Interviewer: The site features a phenylalanine in a loop, beside a helix and a strand. The target is a Veillonella polymerase nucleotidyl transferase domain-containing protein: MDLLKKYKNNHIIEKLIENIFLYSRFNNVYLFGSILSNVKINISDIDMLLIYDLFTNDIVHSVDNIKAKLKDITGHEIHLTVLSISELNELRFLEKLNSKYLKIK

The starting antibody Fv, numbered sequentially along each chain: VH: QVQLVQSGAEVKKPGASVKVSCRASGYKIQLRKTSWVRQAPGQGLEWMGWITPLKGVTDYSQKLQGRVTMTTDTSTNTVYMELRTLQSDDTAVYYCARVYARFTPGSSEVGLDVWGQGTTVTVSS VL: DVVMTQSPLSLPVTLGQPASISCRSSQSLVLSSGNTYLNWFQQGPGQSPRRLIYKGSNRASGVPDRFSGSGSGTDFTLKISRVEAEDVGVYYCMQVLQSPWTFGGGTKVEIK

Co-folded model of the target and the binder:
């Protein structure tokens, strides 16, 4: 929790972490984009990366539930990028973020 | 340039088995599930199930459970469907199709986006 | 299983006239985020199916703009604004919300 104080939106990040039960279908969850700013900027969206192993229709339901619930909790639009482990590696998505991400699961 | 090419037509007797191949080009089969759908003459489309390559995880329709087996060969980029204990009502065109699931900000796209040309299987005594 | 019901079963249409195909699901295909899990396919005579519409209303790549999908909840419609000869065939809806994925019974579009 003290590690989050460097972010200006750490109270929002804490809400995302407090709701970790929403992400149970996913192996990993990352934050990226403007929510990680250490200066005051207005954010309109929360950018999240969700990683799953095997596609099932439970993933579909979880993605939609996460988007709806977190919008209600935070008051911000939730921009979800959802990749399988295989897609994550193929696209090199985390590499392209250039360490500008925060793993919350 | 994404394409699914299936093996040729088959004529079988009741009680036999059939194994249909579906070779993909333009993508690697390990990145996507492959679904099988069949269509009896003059009838609609019936989902048979799908396979997740690499882990070999399958989900079959309850109607076909115990009679169908789906497998993959990643070295030839090919998916197989085997249907055992054939009956006359298994006469159909059998299609493979790519399962597409893409989740981007603001959108979820799920479905069957690329289909093979179909393989006619005729079961007659 | 989610039951998908299409109407009509057969739809004779005059060239250049509109066509409308109905699809109804036994349960909602729209989740709380507003996303719709319904696809439409077209199958020409002797051909494999091709995807026309995903998410209830989004046209797949290469699909002419005379095709449109609409609806919400359990009721969905595929419209062809002006039927052309190449549009002859059978049209299927399919839900992709839960396994097993299920198809409607089909609607045969014919030129009268």
């Amino acid at each position: 929790m003290d590690l989050l104080k460097k972010y200006k939106n750490n109270h929002i990040i804490e809400k995302l972490i407090e709701n970790i039960f929403l992400y149970s279908r996913f192996n990993n969850v990352y934050l990226f984009g403007s929510i990680l700013s250490n200066v005051k900027i207005n954010i309109s969206d929360i950018d999240m990366l969700l990683i799953y192993d095997l596609f099932t229709n439970d993933i579909v339901h979880s993605v939609d539930n996460i988007k709806a619930k977190l919008k209600d909790i935070t008051g911000h639009e939730i921009h979800l990028t959802v990749l399988s482990i295989s897609e994550l590696n193929e696209l090199r998505f985390l590499e392209k973020l250039n360490s500008k991400y925060l793993k919350i699961k | 340039q994404v394409q699914l090419v299936q093996s040729g037509a088959e004529v079988k007797k009741p009680g036999a088995s059939v194994k249909v191949s579906c070779r993909a080009s333009g993508y690697k089969i390990q990145l996507r599930k492959t679904s099988w759908v069949r269509q009896a003459p003059g009838q609609g489309l019936e989902w048979m199930g799908w396979i997740t390559p690499l882990k070999g995880v399958t989900d079959y329709s309850q109607k076909l459970q115990g009679r169908v087996t789906m497998t993959t060969d990643t070295s030839t980029n090919t998916v197989y469907m085997e249907l055992r204990t054939l009956q006359s009502d298994d006469t159909a065109v059998y299609y493979c199709a790519r399962v597409y699931a893409r989740f981007t900000p603001g959108s979820s796209e799920v479905g069957l986006d690329v289909w093979g040309q179909g393989t006619t299987v005729t079961v007659s005594s | 299983d989610v039951v998908m019901t299409q109407s009509p079963l057969s739809l004779p249409v005059t060239l250049g006239q509109p066509a409308s195909i109905s699809c109804r699901s036994s349960q909602s295909l729209v989740l709380s985020s507003g996303n719709t899990y319904l696809n439409w396919f077209q199958q020409g005579p002797g051909q494999s199916p091709r995807r026309l519409i995903y998410k209830g209303s989004n046209r797949a790549s290469g699909v002419p703009d005379r095709f449109s999908g609409s609806g919400s909840g359990t009721d969905f419609t595929l419209k062809i604004s002006r039927v052309e000869a190449e549009d002859v065939g059978v049209y299927y809806c399919m839900q992709v919300l839960q396994s097993p994925w299920t198809f409607g019974g089909g609607t045969k579009v014919e030129i009268k």

Designer: Every structure and outcome here is computed, with no experiment behind it.

Interviewer: VH F103 packs against target F55, I59, V60, V63 and V82, and VL Y37 against V60. Does VH F103→M + VL Y37→E push predicted affinity up or down?

Designer: Far down, with no credible pose. Losing both rings and putting a charge beside V60 probably undermines the hydrophobic interface.

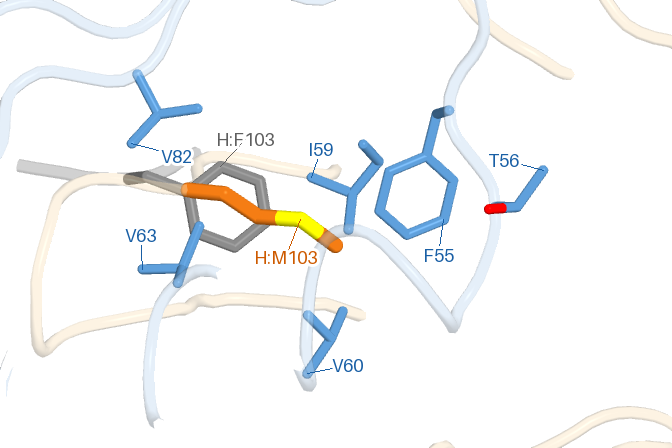
VH F103→M overlaid on the earlier pose near target F55, V60 and V82, with the old side chain gray, the new orange and the target blue. Here and below, any dashes link polar atoms that lie close in one sampled model; some don't hold up in repeat predictions, and the text doesn't count them.

Interviewer: VL L31 contacts target H61 and D64, while VL S99 grazes N57. Does VL L31→V + S99→Q affect predicted binding?

Designer: It weakens it greatly, again leaving no reliable pose. Valine may be too short to reach the helix.

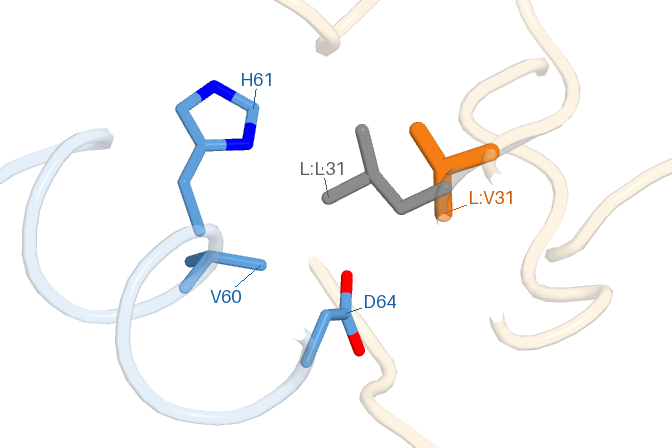
VL L31→V near target V60, H61 and D64.

Interviewer: VH R32 forms a salt bridge with target E87, and VH S108 has no stable contact. Is VH R32→K + S108→W a stronger binder?

Designer: Yes, predicted stronger, and it becomes the reference, our best so far. The bridge goes and VH F103 loses some contacts, but W108 covers target Y52, F55, I59, V60, V63 and V82. Burying that hydrophobic patch plausibly outweighs the losses.

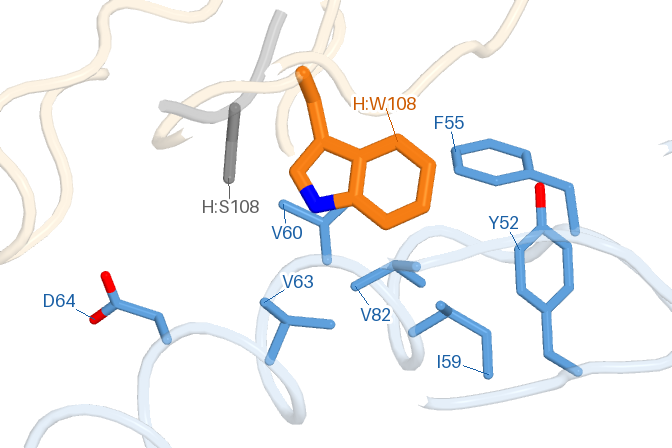
VH S108→W near target F55, I59, V60 and V63.

Interviewer: VH K33 hydrogen-bonds to target F55's backbone, and VH L54 has no lasting contact. Which way does VH K33→N + L54→Y move affinity?

Designer: Up, in the model, so both edits carry forward. N33 keeps the bond, while Y54 lies against target D53 and L54 and hydrogen-bonds to D53. Tyrosine seems suited to this partly polar, partly greasy loop.

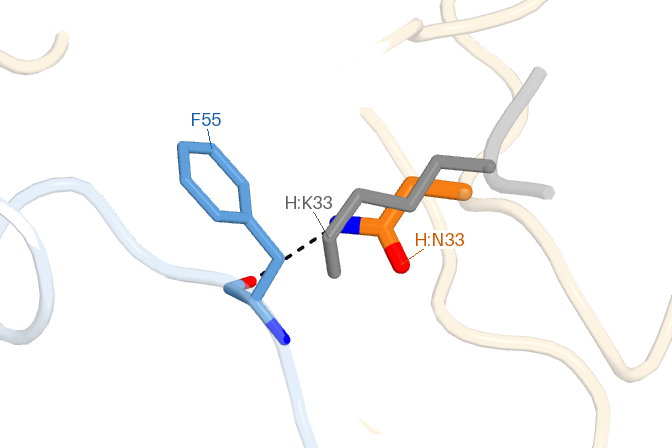
VH K33→N beside target F55.

Interviewer: Back to VL L31, on target H61 and D64, and VL S99, skimming N57. Does VL L31→I + S99→K change anything?

Designer: It weakens predicted binding. I31 loses H61, and VL S32 and S33 lose hydrogen bonds to D64. Branching near the backbone may unsettle this loop.

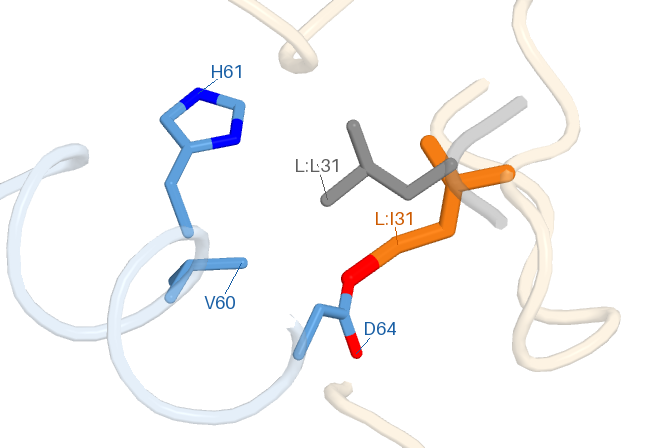
VL L31→I near target H61 and D64.

Interviewer: VH L31 brushes target S86, and VH T52 rests on target L54. Is VH L31→V + T52→V stronger?

Designer: No, it is expected to bind about as well. The valines pack against those same partners, so threonine's hydroxyl looks dispensable.

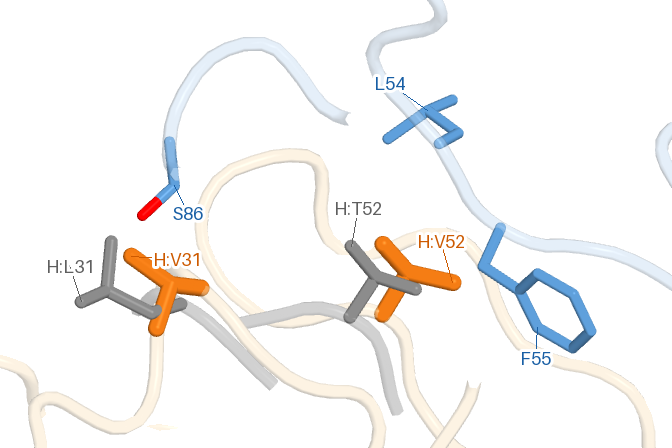
VH T52→V + L31→V near target L54 and S86.

Interviewer: VH V110 touches target F55, and VL S33 hydrogen-bonds to D64 through backbone and side chain. What is your view of VH V110→G + VL S33→R?

Designer: Predicted affinity falls sharply. G110 loses F55, and R33 sits on A68 instead of bonding to D64. VH N33 also loses its F55 bond. Despite new contacts elsewhere, disturbing both anchors is probably too costly.

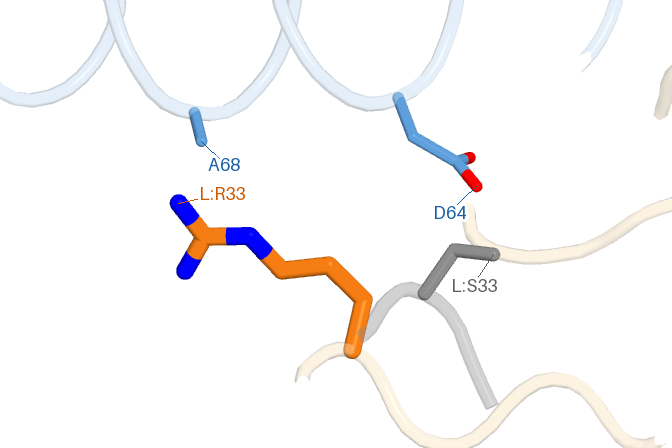
VL S33→R near target D64 and A68.

Interviewer: VL S32 and S33 both hydrogen-bond to target D64. Does VL S32→K + S33→H matter?

Designer: Not really, the prediction is neutral. K32 grazes D64 and A68, and H33 leans on K67, perhaps offsetting the lost bonds.

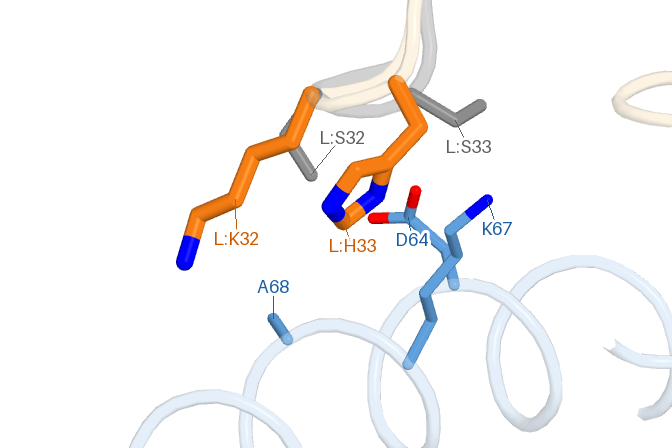
VL S32→K + S33→H near target D64, K67 and A68.

Interviewer: VH R102 pairs with target E87, and VH F103 contacts V63, L80 and V82. Does VH R102→A + F103→T bind more strongly?

Designer: No, about equally in the model. A102 loses the salt bridge, but VH K28 gains one with target E90. T103 hydrogen-bonds to the L80 and V82 backbone, apparently compensating for the ring.

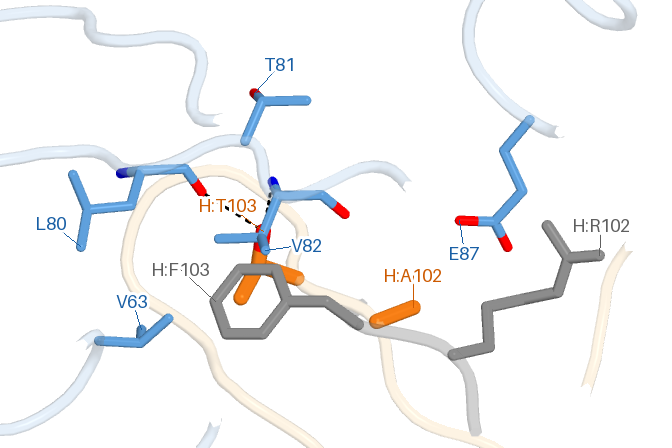
VH R102→A + F103→T near target L80, V82 and E87.

Interviewer: With VH F103 on that same patch and VH V110 on target F55, does VH F103→R + V110→M raise or lower affinity?

Designer: The prediction drops steeply, without a trustworthy pose. A charge among hydrophobic residues is a likely cause, though methionine could also crowd F55.

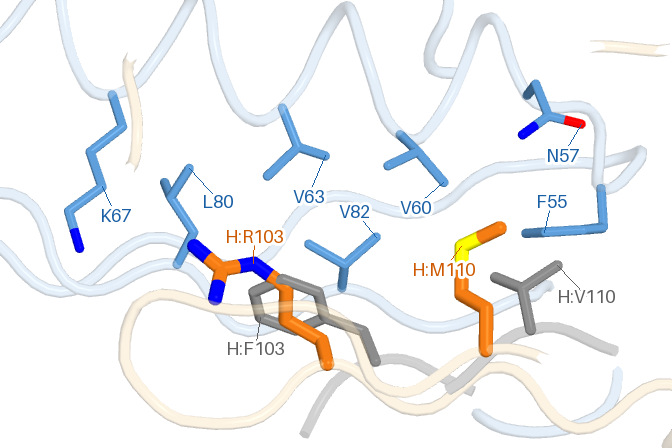
VH F103→R + V110→M near target F55, V63 and V82.

Interviewer: VL S99 skims target N57, and VL W101 hydrogen-bonds to it. Does VL S99→Q + W101→H have any effect?

Designer: Little is predicted. H101 keeps the bond and Q99 adds one to N57's backbone. Glutamine's tolerance here casts suspicion on VL L31→V in the earlier pairing.

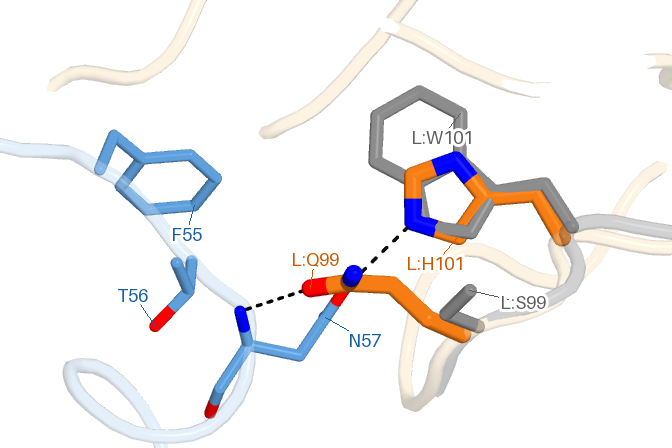
VL S99→Q + W101→H around target N57.

Interviewer: VL L31 lies on target H61 and D64, and VL Y37 on V60. Is VL L31→I + Y37→E stronger?

Designer: No, it is predicted weaker. Both replacements only graze the helix, suggesting lost packing.

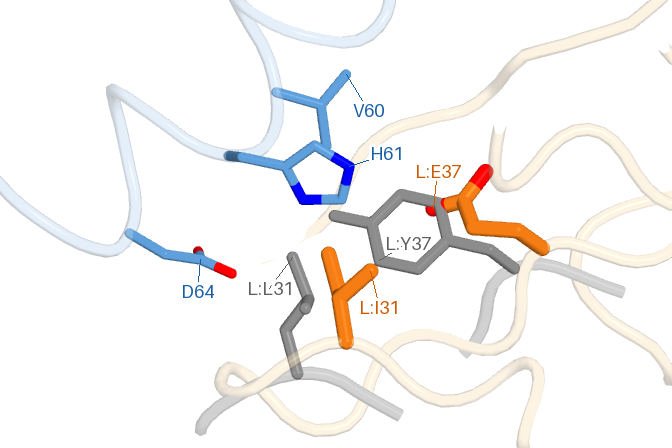
VL L31→I + Y37→E near target V60, H61 and D64.

Interviewer: VH R102 bridges to target E87, and VL Q98 hardly reaches N57. Where does VH R102→A + VL Q98→E take affinity?

Designer: Up, as computed, making this the reference. E98 hydrogen-bonds to target H61, and VH K28 pairs with E90 as the E87 bridge goes. That exchange also accompanied the neutral R102→A trial, so glutamate may be the difference, though neither edit is isolated.

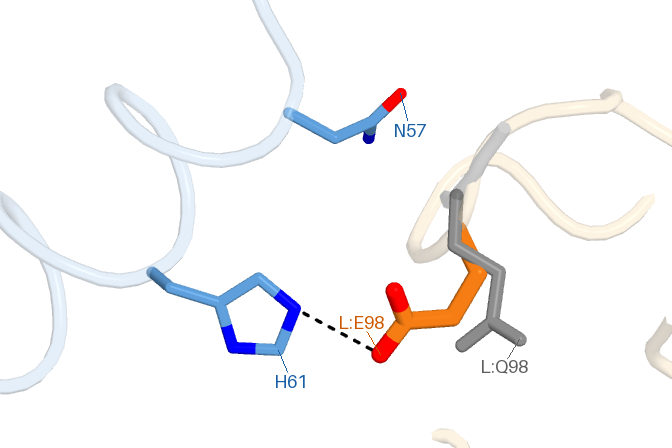
VL Q98→E near target N57 and H61.

Interviewer: Neither VH Y100 nor VL A60 holds a target contact. Does VH Y100→L + VL A60→V alter binding?

Designer: Not appreciably, in the model. Both remain off the target, which probably explains it.

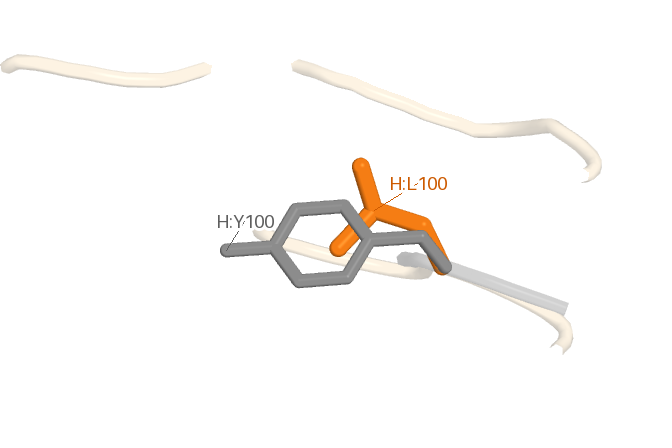
VH Y100→L, with no target residue close enough to draw.

Interviewer: VH P105 packs against target H79. VL L97 packs against H61, and its backbone bonds to N57 and H61. Is VH P105→L + VL L97→Q stronger?

Designer: No, weaker by prediction. Q97 keeps the bonds but not the packing, L105 leaves H79, and VH F103 loses its backbone bond to V82. Proline may hold that loop in shape.

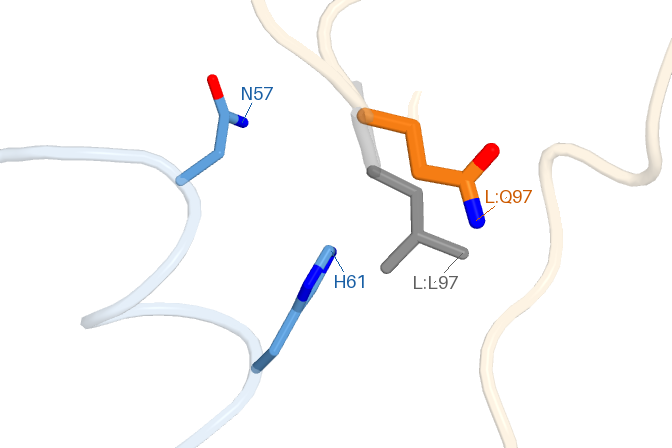
VL L97→Q near target N57 and H61.

Interviewer: Again VL L31 contacts target H61 and D64, and VL S99 brushes N57. Up or down for VL L31→P + S99→D?

Designer: Down, the model says. D99 packs against N57, but P31 loses H61, again suggesting that leucine's reach matters.

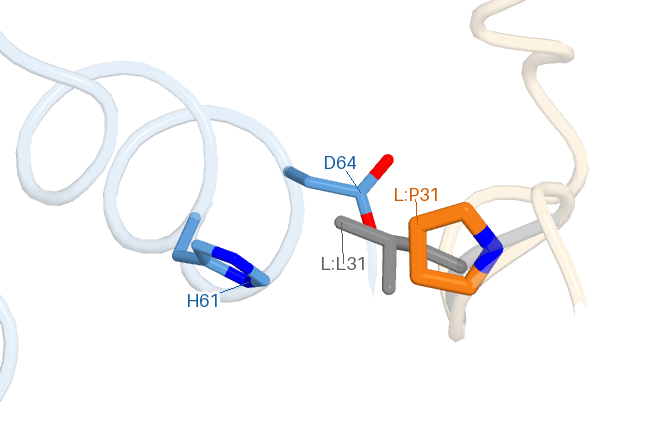
VL L31→P near target H61 and D64.

Interviewer: VL G56 has no regular contact, and VL S99 grazes target N57. Does VL G56→A + S99→T do anything?

Designer: It is predicted neutral. A56 stays clear and T99 still only grazes N57, so both positions seem peripheral.

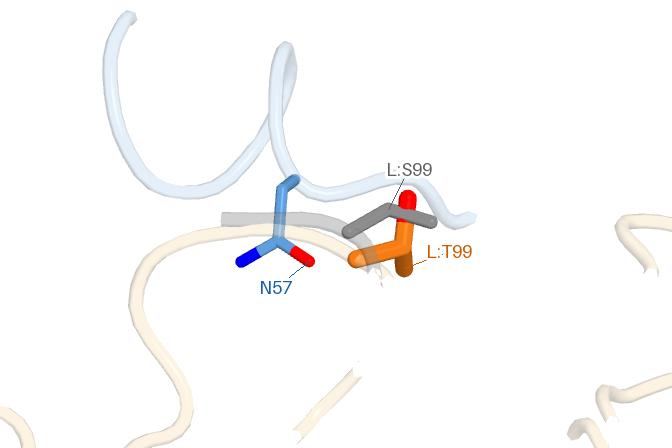
VL S99→T near target N57.

Interviewer: Which design is best overall?

Designer: The one carrying VH R32→K + K33→N + L54→Y + R102→A + S108→W and VL Q98→E, predicted to bind far better than the start: VH: QVQLVQSGAEVKKPGASVKVSCRASGYKIQLKNTSWVRQAPGQGLEWMGWITPYKGVTDYSQKLQGRVTMTTDTSTNTVYMELRTLQSDDTAVYYCARVYAAFTPGSWEVGLDVWGQGTTVTVSS VL: DVVMTQSPLSLPVTLGQPASISCRSSQSLVLSSGNTYLNWFQQGPGQSPRRLIYKGSNRASGVPDRFSGSGSGTDFTLKISRVEAEDVGVYYCMQVLESPWTFGGGTKVEIK

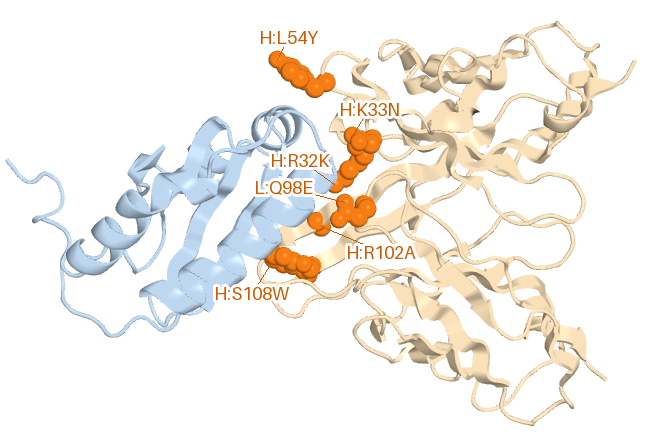
The final complex, target pale blue and binder pale orange, with changed side chains as orange spheres.

Interviewer: What does this target want?

Designer: The predictions favor large hydrophobic side chains at VH 103 and 108, over target V60, V63, L80 and V82, although threonine bonding to the strand can serve at 103. Around target D53, L54 and F55, they favor tyrosine at VH 54, a hydrogen bond from VH 33 and valine at VH 110. VH K28 and K32 complement target E90 and E87.

On the helix, they favor VL L31, Y37 and L97 for packing, VL E98 facing H61, a hydrogen-bonding ring at VL 101 for N57, and polar partners for D64.

They disfavor charge at VH 103 or VL 37, replacing VL L31, VH P105 or VH V110, and loosening F55 and D64 together. Every edit comes paired with another, so these individual preferences remain inferences.